# Side-chain swaps in a minibinder against an SH3 domain-containing protein

The target is an SH3 domain-containing protein from Enterobacterales.

Target sequence: MRIFVVLTTFLLVSFNCFSQTQCEEKDNLAQQKGVRFDSYNNGFSVTGHGRLYFYSAPDVACKNKDTFIVPGDVVNAYLDFNGYYSVMYFRGDGSQVEGWVKSSRLKENGTGNGPKQ

Starting binder sequence: MSKEFIIEIAKNVSSPEEAFEYLKENSGSKVEKDDEQIFKLVSPSGEISYVQLDPLPGGEFLLLVFDENNKLRYELEGSPGMSEEELKKNLKVV

Predicted starting complex, target first:
């Protein structure tokens, strides 16, 4: 019974680590291999129609259903990987959101958040 | 687009691919892909709406309907096998 309880606890921890580890691993890979944007010219506007969701990694399985932006919203992009951009979005209240969004919904807007080099 | 038809979509689809085919066959509208998960519907009278079907973890989905000005009109969280009564309770009219 004591060995069974230890094994059960280990499995529960392993399961949670495995799910979070998959998106974490995919995010880590994308952070390492992604193509960087020039911060002078990394401003993008959301285009098209409907909601553009954030992902914790550039994979469909890593979607955050509670976090999205809409057409006309503006982001700063940092990495390009596998059809996603890593971006930062500033809400109207000054809070910020980081994550990956599908790049097909983004259009360069001629702005950036870094100095001209 | 009616509340009744939105419920019927949610009863019959759980993926963007299923939604596209269902809308083509059942909406009475001209249906085009605006994006992988977003479909433009043009009614015979020329009314435009956009249907977005977003898969969620665990087999659930979010069904959204926007007007031609990109204003959200309906939001419905569903899952395969969900009853019509449950879908009606989940349906938000904006």
């Amino acid at each position: 019974m004591r060995i069974f309880v230890v094994l059960t606890t280990f499995l529960l921890v392993s399961f949670n680590c495995f799910s979070q580890t998959q998106c974490e691993e995919k995010d880590n890979l994308a952070q390492q291999k992604g193509v960087r944007f020039d911060s002078y010219n990394n401003g993008f506007s959301v285009t098209g129609h409907g909601r553009l969701y954030f992902y914790s990694a550039p994979d469909v399985a890593c979607k955050n259903k509670d976090t999205f932006i809409v057409p006309g919203d503006v982001v700063n992009a940092y990495l390009d990987f596998n059809g996603y951009y890593s971006v930062m979005y500033f809400r109207g209240d000054g809070s910020q959101v980081e994550g990956w969004v599908k790049s097909s919904r983004l259009k360069e807007n001629g702005t950036g958040n870094g100095p001209k080099q | 687009m009616s509340k009744e038809f939105i419920i019927e979509i949610a009863k019959n689809v759980s993926s963007p691919e299923e939604a596209f085919e269902y809308l083509k066959e059942n909406s009475g509208s001209k249906v085009e892909k605006d994006d992988e998960q977003i479909f433009k519907l043009v009614s015979p009278s020329g009314e435009i709406s956009y249907v977005q079907l977003d898969p969620l973890p665990g087999g659930e989905f979010l069904l959204l309907v926007f007007d031609e000005n990109n204003k959200l009109r309906y939001e419905l969280e569903g899952s395969p096998g969900m009853s019509e009564e449950e879908l009606k309770k989940n349906l938000k009219v904006v």

All structures and outcomes here come from computer prediction, not experimental measurement.

## Leu64Phe

Swapping Leu64, in the binder's fourth strand, for phenylalanine was predicted to weaken binding relative to the starting design, the first reference. Neither design had a reliable placement on the target, so no contact could explain the cost of the larger side chain.

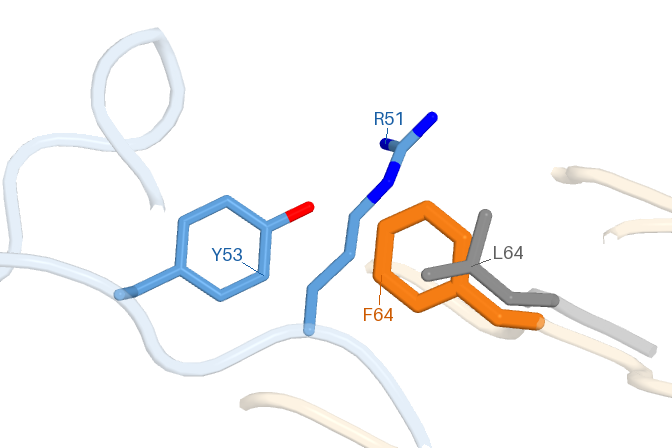
Leu64Phe with Arg51 and Tyr53, showing the old side chain in gray, the new in orange and target residues in blue. The close-ups each come from a single predicted structure, whose polar contacts are dashed; the text counts only contacts that most of the models share.

## Gln52Phe

Gln52Phe, in the third strand, was disfavored by the calculation. An aromatic ring replaced an amide capable of hydrogen bonding, but the binding mode was uncertain with either.

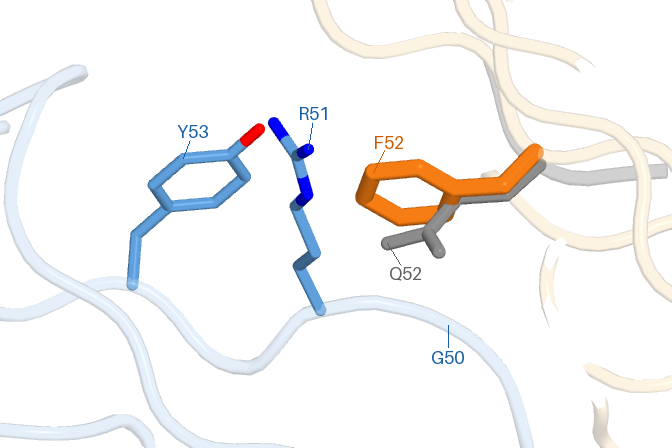
Gln52Phe with the target's Gly50, Arg51 and Tyr53.

## Asn70Pro

Predicted affinity fell with Asn70Pro. Proline restricts the backbone and donates no hydrogen bond, although without a dependable pose neither property could be tied to this loop swap's result.

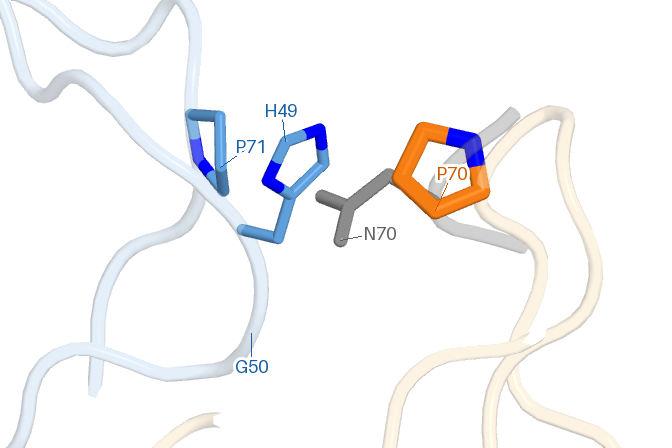
Asn70Pro with the target's His49, Gly50 and Pro71.

## Tyr50Asp

The Tyr50Asp variant was less likely to bind, by the model. It exchanged a large ring in the third strand for a short acid and left the binder's placement unresolved.

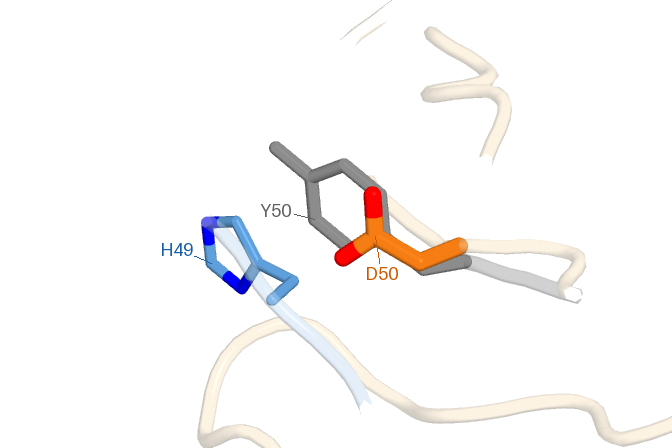
Tyr50Asp with the target's His49.

## Asn70Leu

Asn70Leu was predicted to destabilize the complex, whose geometry remained uncertain. Like proline, leucine removed the loop's side-chain amide, suggesting that a polar group might matter there.

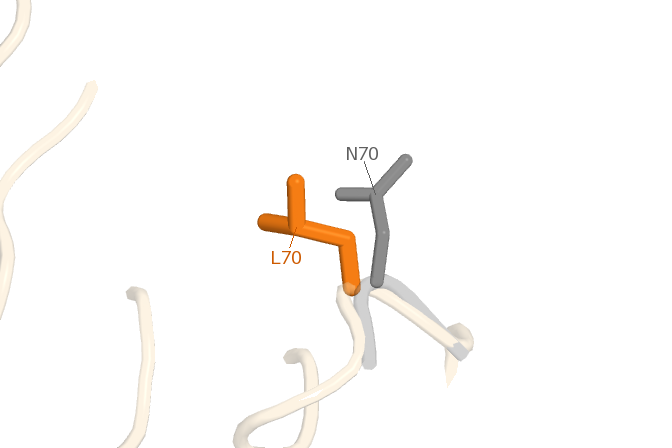
Asn70Leu, with the old binder laid onto the new pose and no target residue near enough to draw.

## Tyr50Arg

With Tyr50Arg, the binder was predicted to bind worse. Neither a positive nor a negative charge had now matched tyrosine or produced a credible pose.

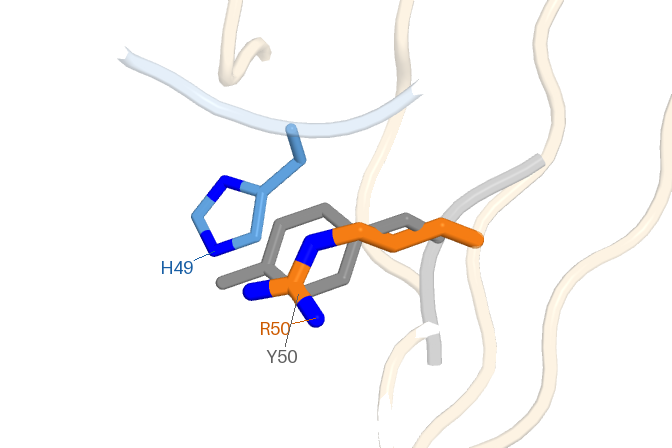
Tyr50Arg with the target's His49.

## Phe66Ser

The calculation disfavored Phe66Ser, in the fourth strand. Serine gave up most of the ring's nonpolar surface, but the complex was too uncertain to show what that surface had contributed.

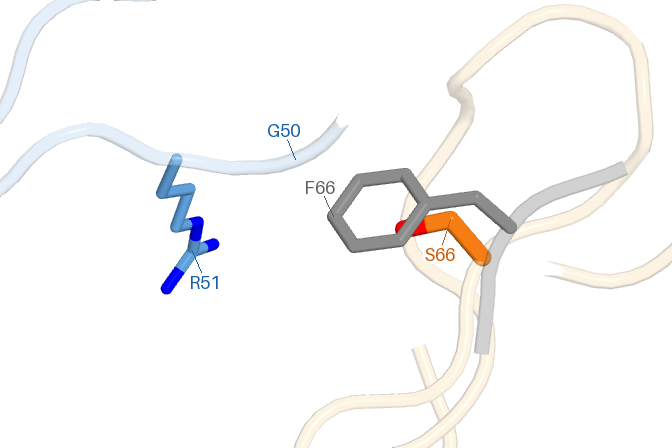
Phe66Ser with the target's Gly50 and Arg51.

## Tyr50Leu

Tyr50Leu lowered predicted affinity, again without a settled pose. Since leucine was uncharged, the three swaps here might have shared a different cost: losing tyrosine's ring or hydroxyl.

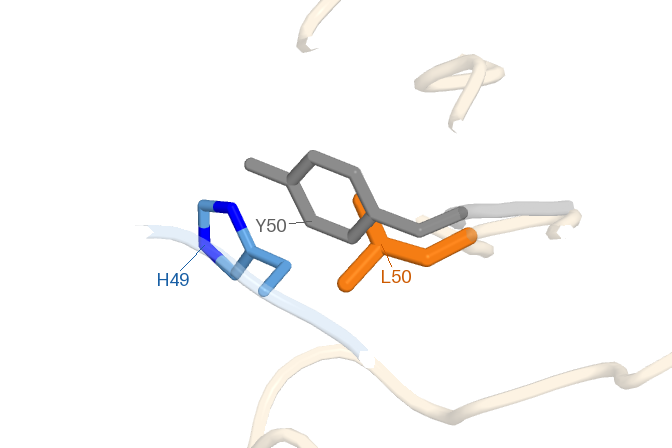
Tyr50Leu with the target's His49.

## Gln52Ile

Gln52Ile made binding less likely in the model. Isoleucine generally suits strands, but like phenylalanine it lacked glutamine's amide. No trustworthy contacts were available to test that explanation.

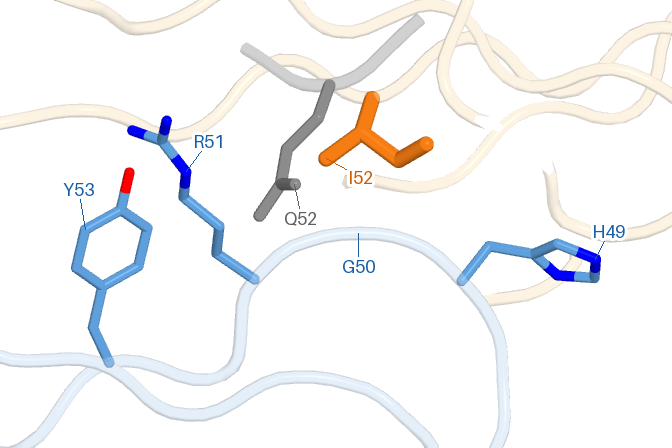
Gln52Ile with the target's His49, Gly50, Arg51 and Tyr53.

## Phe66Thr

The Phe66Thr variant was predicted to bind worse, and its placement was unreliable. Threonine, like serine, was small and polar, so bulk or hydrophobicity may have been useful here. The starting design remained the reference.

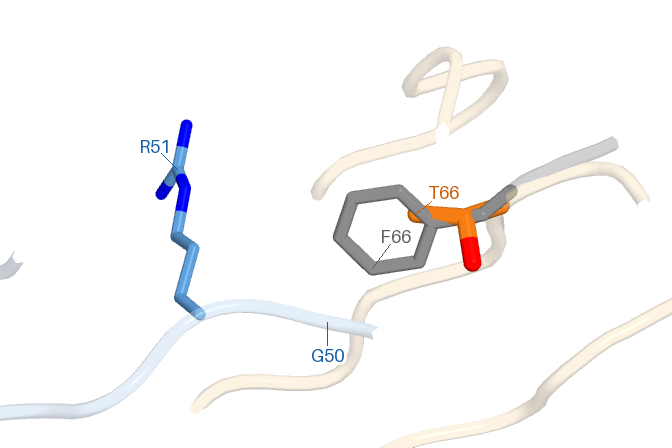
Phe66Thr with the target's Gly50 and Arg51.

## Asp34Glu

Asp34Glu, in the first strand, was predicted to stabilize the complex and became the reference. The previously unplaced binder now adopted a confident pose. Glu34 rested against the target's Gly48 and His49 and hydrogen-bonded to both the backbone and side chain of His49. The charge was unchanged, so the extra methylene probably gave the carboxylate the reach to engage this loop.

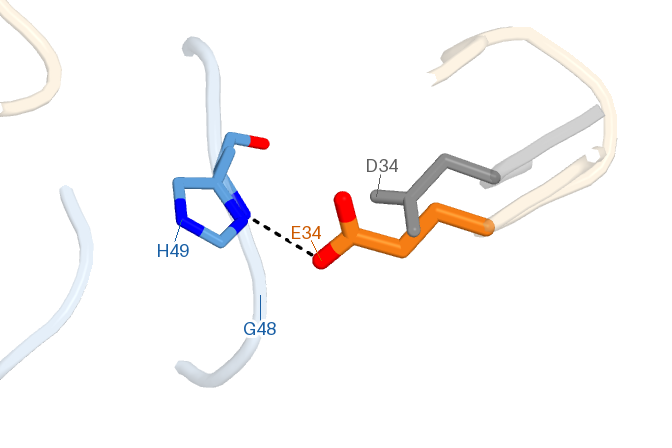
Asp34Glu with the target's Gly48 and His49.

## Leu64Phe on the Glu34 background

Repeated on the new reference, Leu64Phe caused predicted affinity to fall sharply. Leu64 had only grazed the target's Arg51 and Tyr53, and with phenylalanine the defined pose was lost. The larger, rigid ring may have crowded the interface or neighboring binder residues.

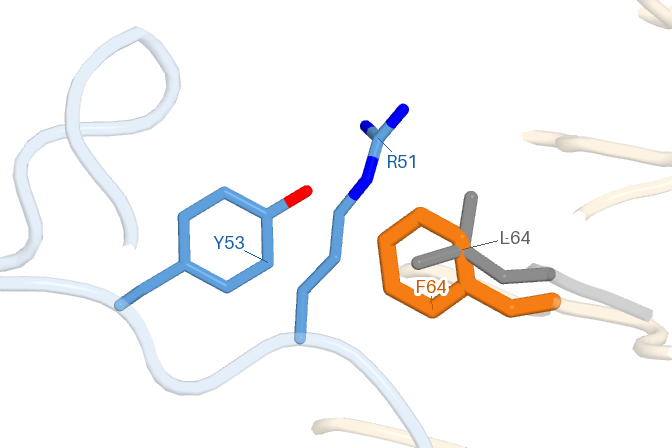
Leu64Phe with the target's Arg51 and Tyr53.

## Ile6Leu

Ile6Leu, in the first helix, was disfavored by the model. Neither isomer made a persistent contact with the target, so the interface offered no explanation. The altered branching may have affected the binder's own packing.

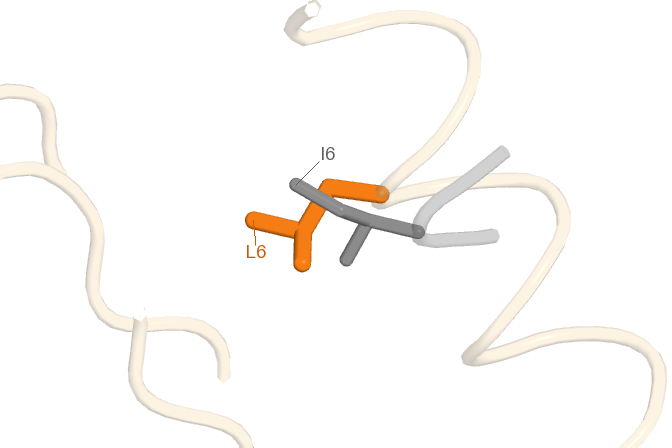
Ile6Leu, with no target residue near enough to draw.

## Gln37Tyr

The Gln37Tyr variant was predicted to bind far better and became the reference, retaining Glu34. In its loop, Gln37 had just brushed the target's Lys102. Tyr37 also reached the target's Tyr55, Val60 and Lys63, though every contact was light.

Elsewhere, the binder's Glu36 gained a salt bridge to Lys102, while its Gln52 stopped packing against the target's Gly50. The ring's own contacts seemed too slight to explain so large a gain, which may have come partly from repositioning the loop and its acid.

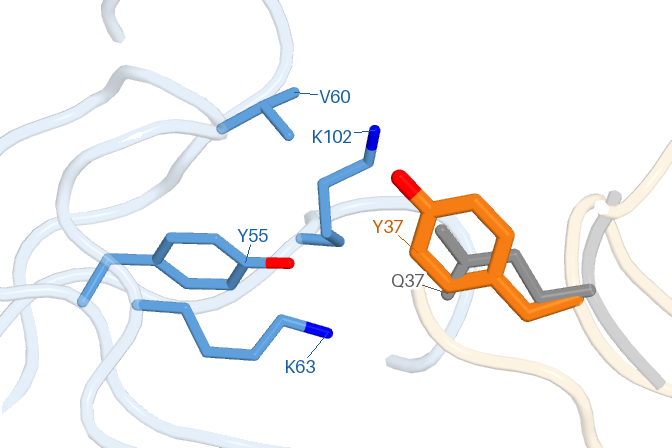
Gln37Tyr with the target's Tyr55, Val60, Lys63 and Lys102.

## Asp54Asn

Asp54Asn, in the third strand, was predicted to destabilize the complex greatly. Asp54 had lain against the target's Tyr53 and formed a salt bridge with its Lys63. Asparagine, similar in size but neutral, kept the packing and lost the bridge, pointing to charge as the essential property. The binder's Leu62 also lost its contact with Tyr53, while its Gln52 regained the target's Gly50.

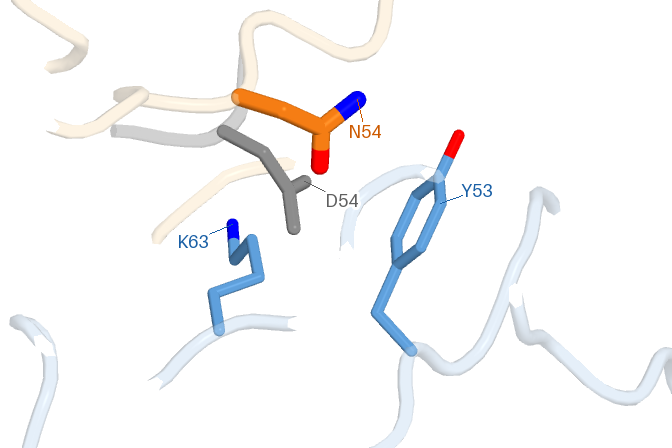
Asp54Asn with the target's Tyr53 and Lys63.

## Leu64Ala

Leu64Ala left predicted affinity about the same, and the reference was kept. Leu64 had packed against the target's Tyr53, whereas alanine made no lasting contact. The binder's Asn70 gained packing with the target's Pro71, and its Leu56 lost packing with the target's Lys65. Taken with the phenylalanine variants, this suggested that position 64 tolerated shrinking more readily than growing.

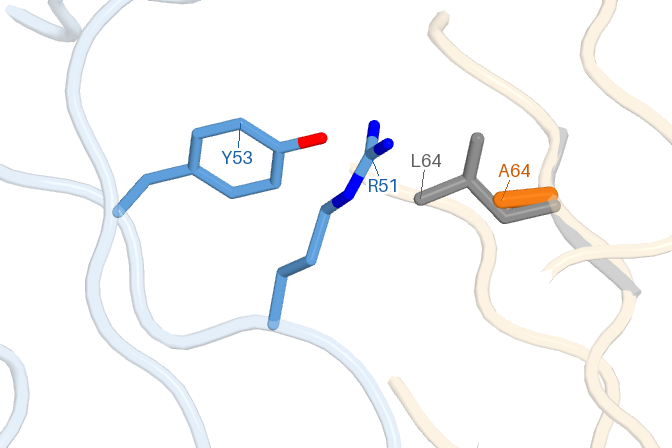
Leu64Ala with the target's Arg51 and Tyr53.

## Glu34Asp

With Tyr37 present, the reversion Glu34Asp was predicted to bind worse. Aspartate still hydrogen-bonded to the target's His49 side chain, but lost the bond to its backbone and the packing on Gly48 and His49. This supported the inference that length, beyond charge alone, mattered here.

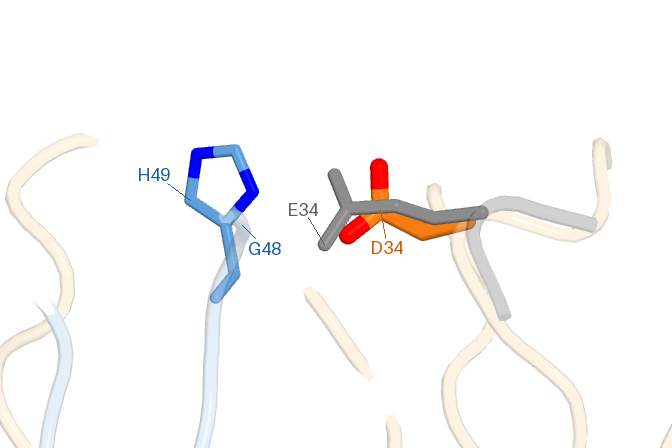
Glu34Asp with the target's Gly48 and His49.

## Glu75Arg

Glu75Arg, in the fifth strand, left the binder much less likely to bind, by the model. Glu75 had formed a salt bridge with the target's Arg51, and the variant had no reliable pose. Reversing the charge probably turned that attraction into repulsion.

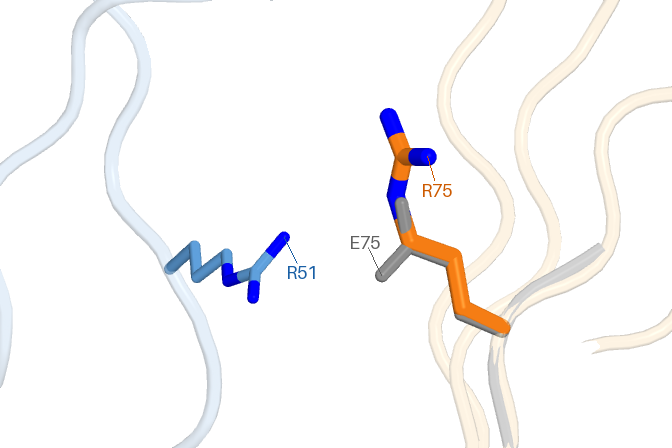
Glu75Arg laid onto the earlier design's pose, with the target's Arg51.

## The resulting design

The best design carried Asp34Glu/Gln37Tyr. It had a confidently modelled interface and was predicted to bind far better than the starting design.

Final binder sequence: MSKEFIIEIAKNVSSPEEAFEYLKENSGSKVEKEDEYIFKLVSPSGEISYVQLDPLPGGEFLLLVFDENNKLRYELEGSPGMSEEELKKNLKVV

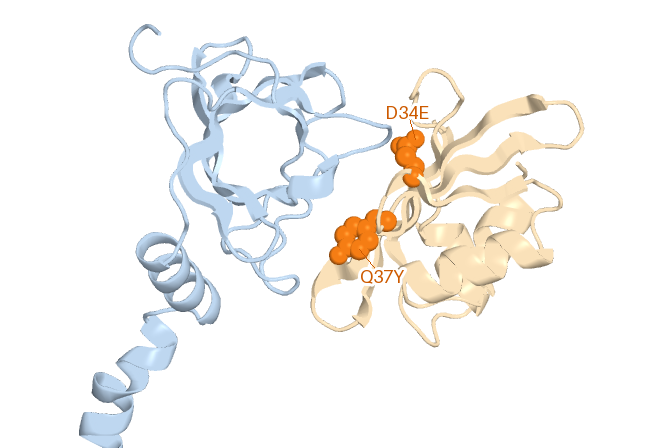
The whole final complex, with the target in pale blue, the binder in pale orange and the side chains that differ from the start as orange spheres.

## What the target wants from a binder

The predictions favored acids facing the target's basic side chains. The clearest cases were the binder's Asp54 with Lys63 and Glu75 with Arg51, where neutralizing the former or reversing the latter was very costly. The binder's Glu36 and Glu77 also paired with the target's Lys102 and Lys65, though neither was swapped.

At binder position 34, the calculation preferred glutamate, long enough to engage the target's Gly48–His49 loop. At position 37 it strongly preferred tyrosine to glutamine, despite only light direct contact.

The binder's Tyr50 and Asn70 met the target's His49 and Gly50, respectively, through hydrogen bonds, while its Gln52 bonded to the backbone of Arg51 and its Phe66 covered Gly50 and Arg51. The model favored keeping all four over charged or aliphatic residues at 50, nonpolar ones at 52 and 70, and small polar ones at 66, although those comparisons lacked reliable poses.

Around the target's Tyr53, the binder's Leu62 and Leu64 supplied nonpolar packing. Position 64 accepted alanine, but the predictions argued against enlarging it to phenylalanine, just as they argued against shortening Glu34 or giving up the negative charges at 54 and 75.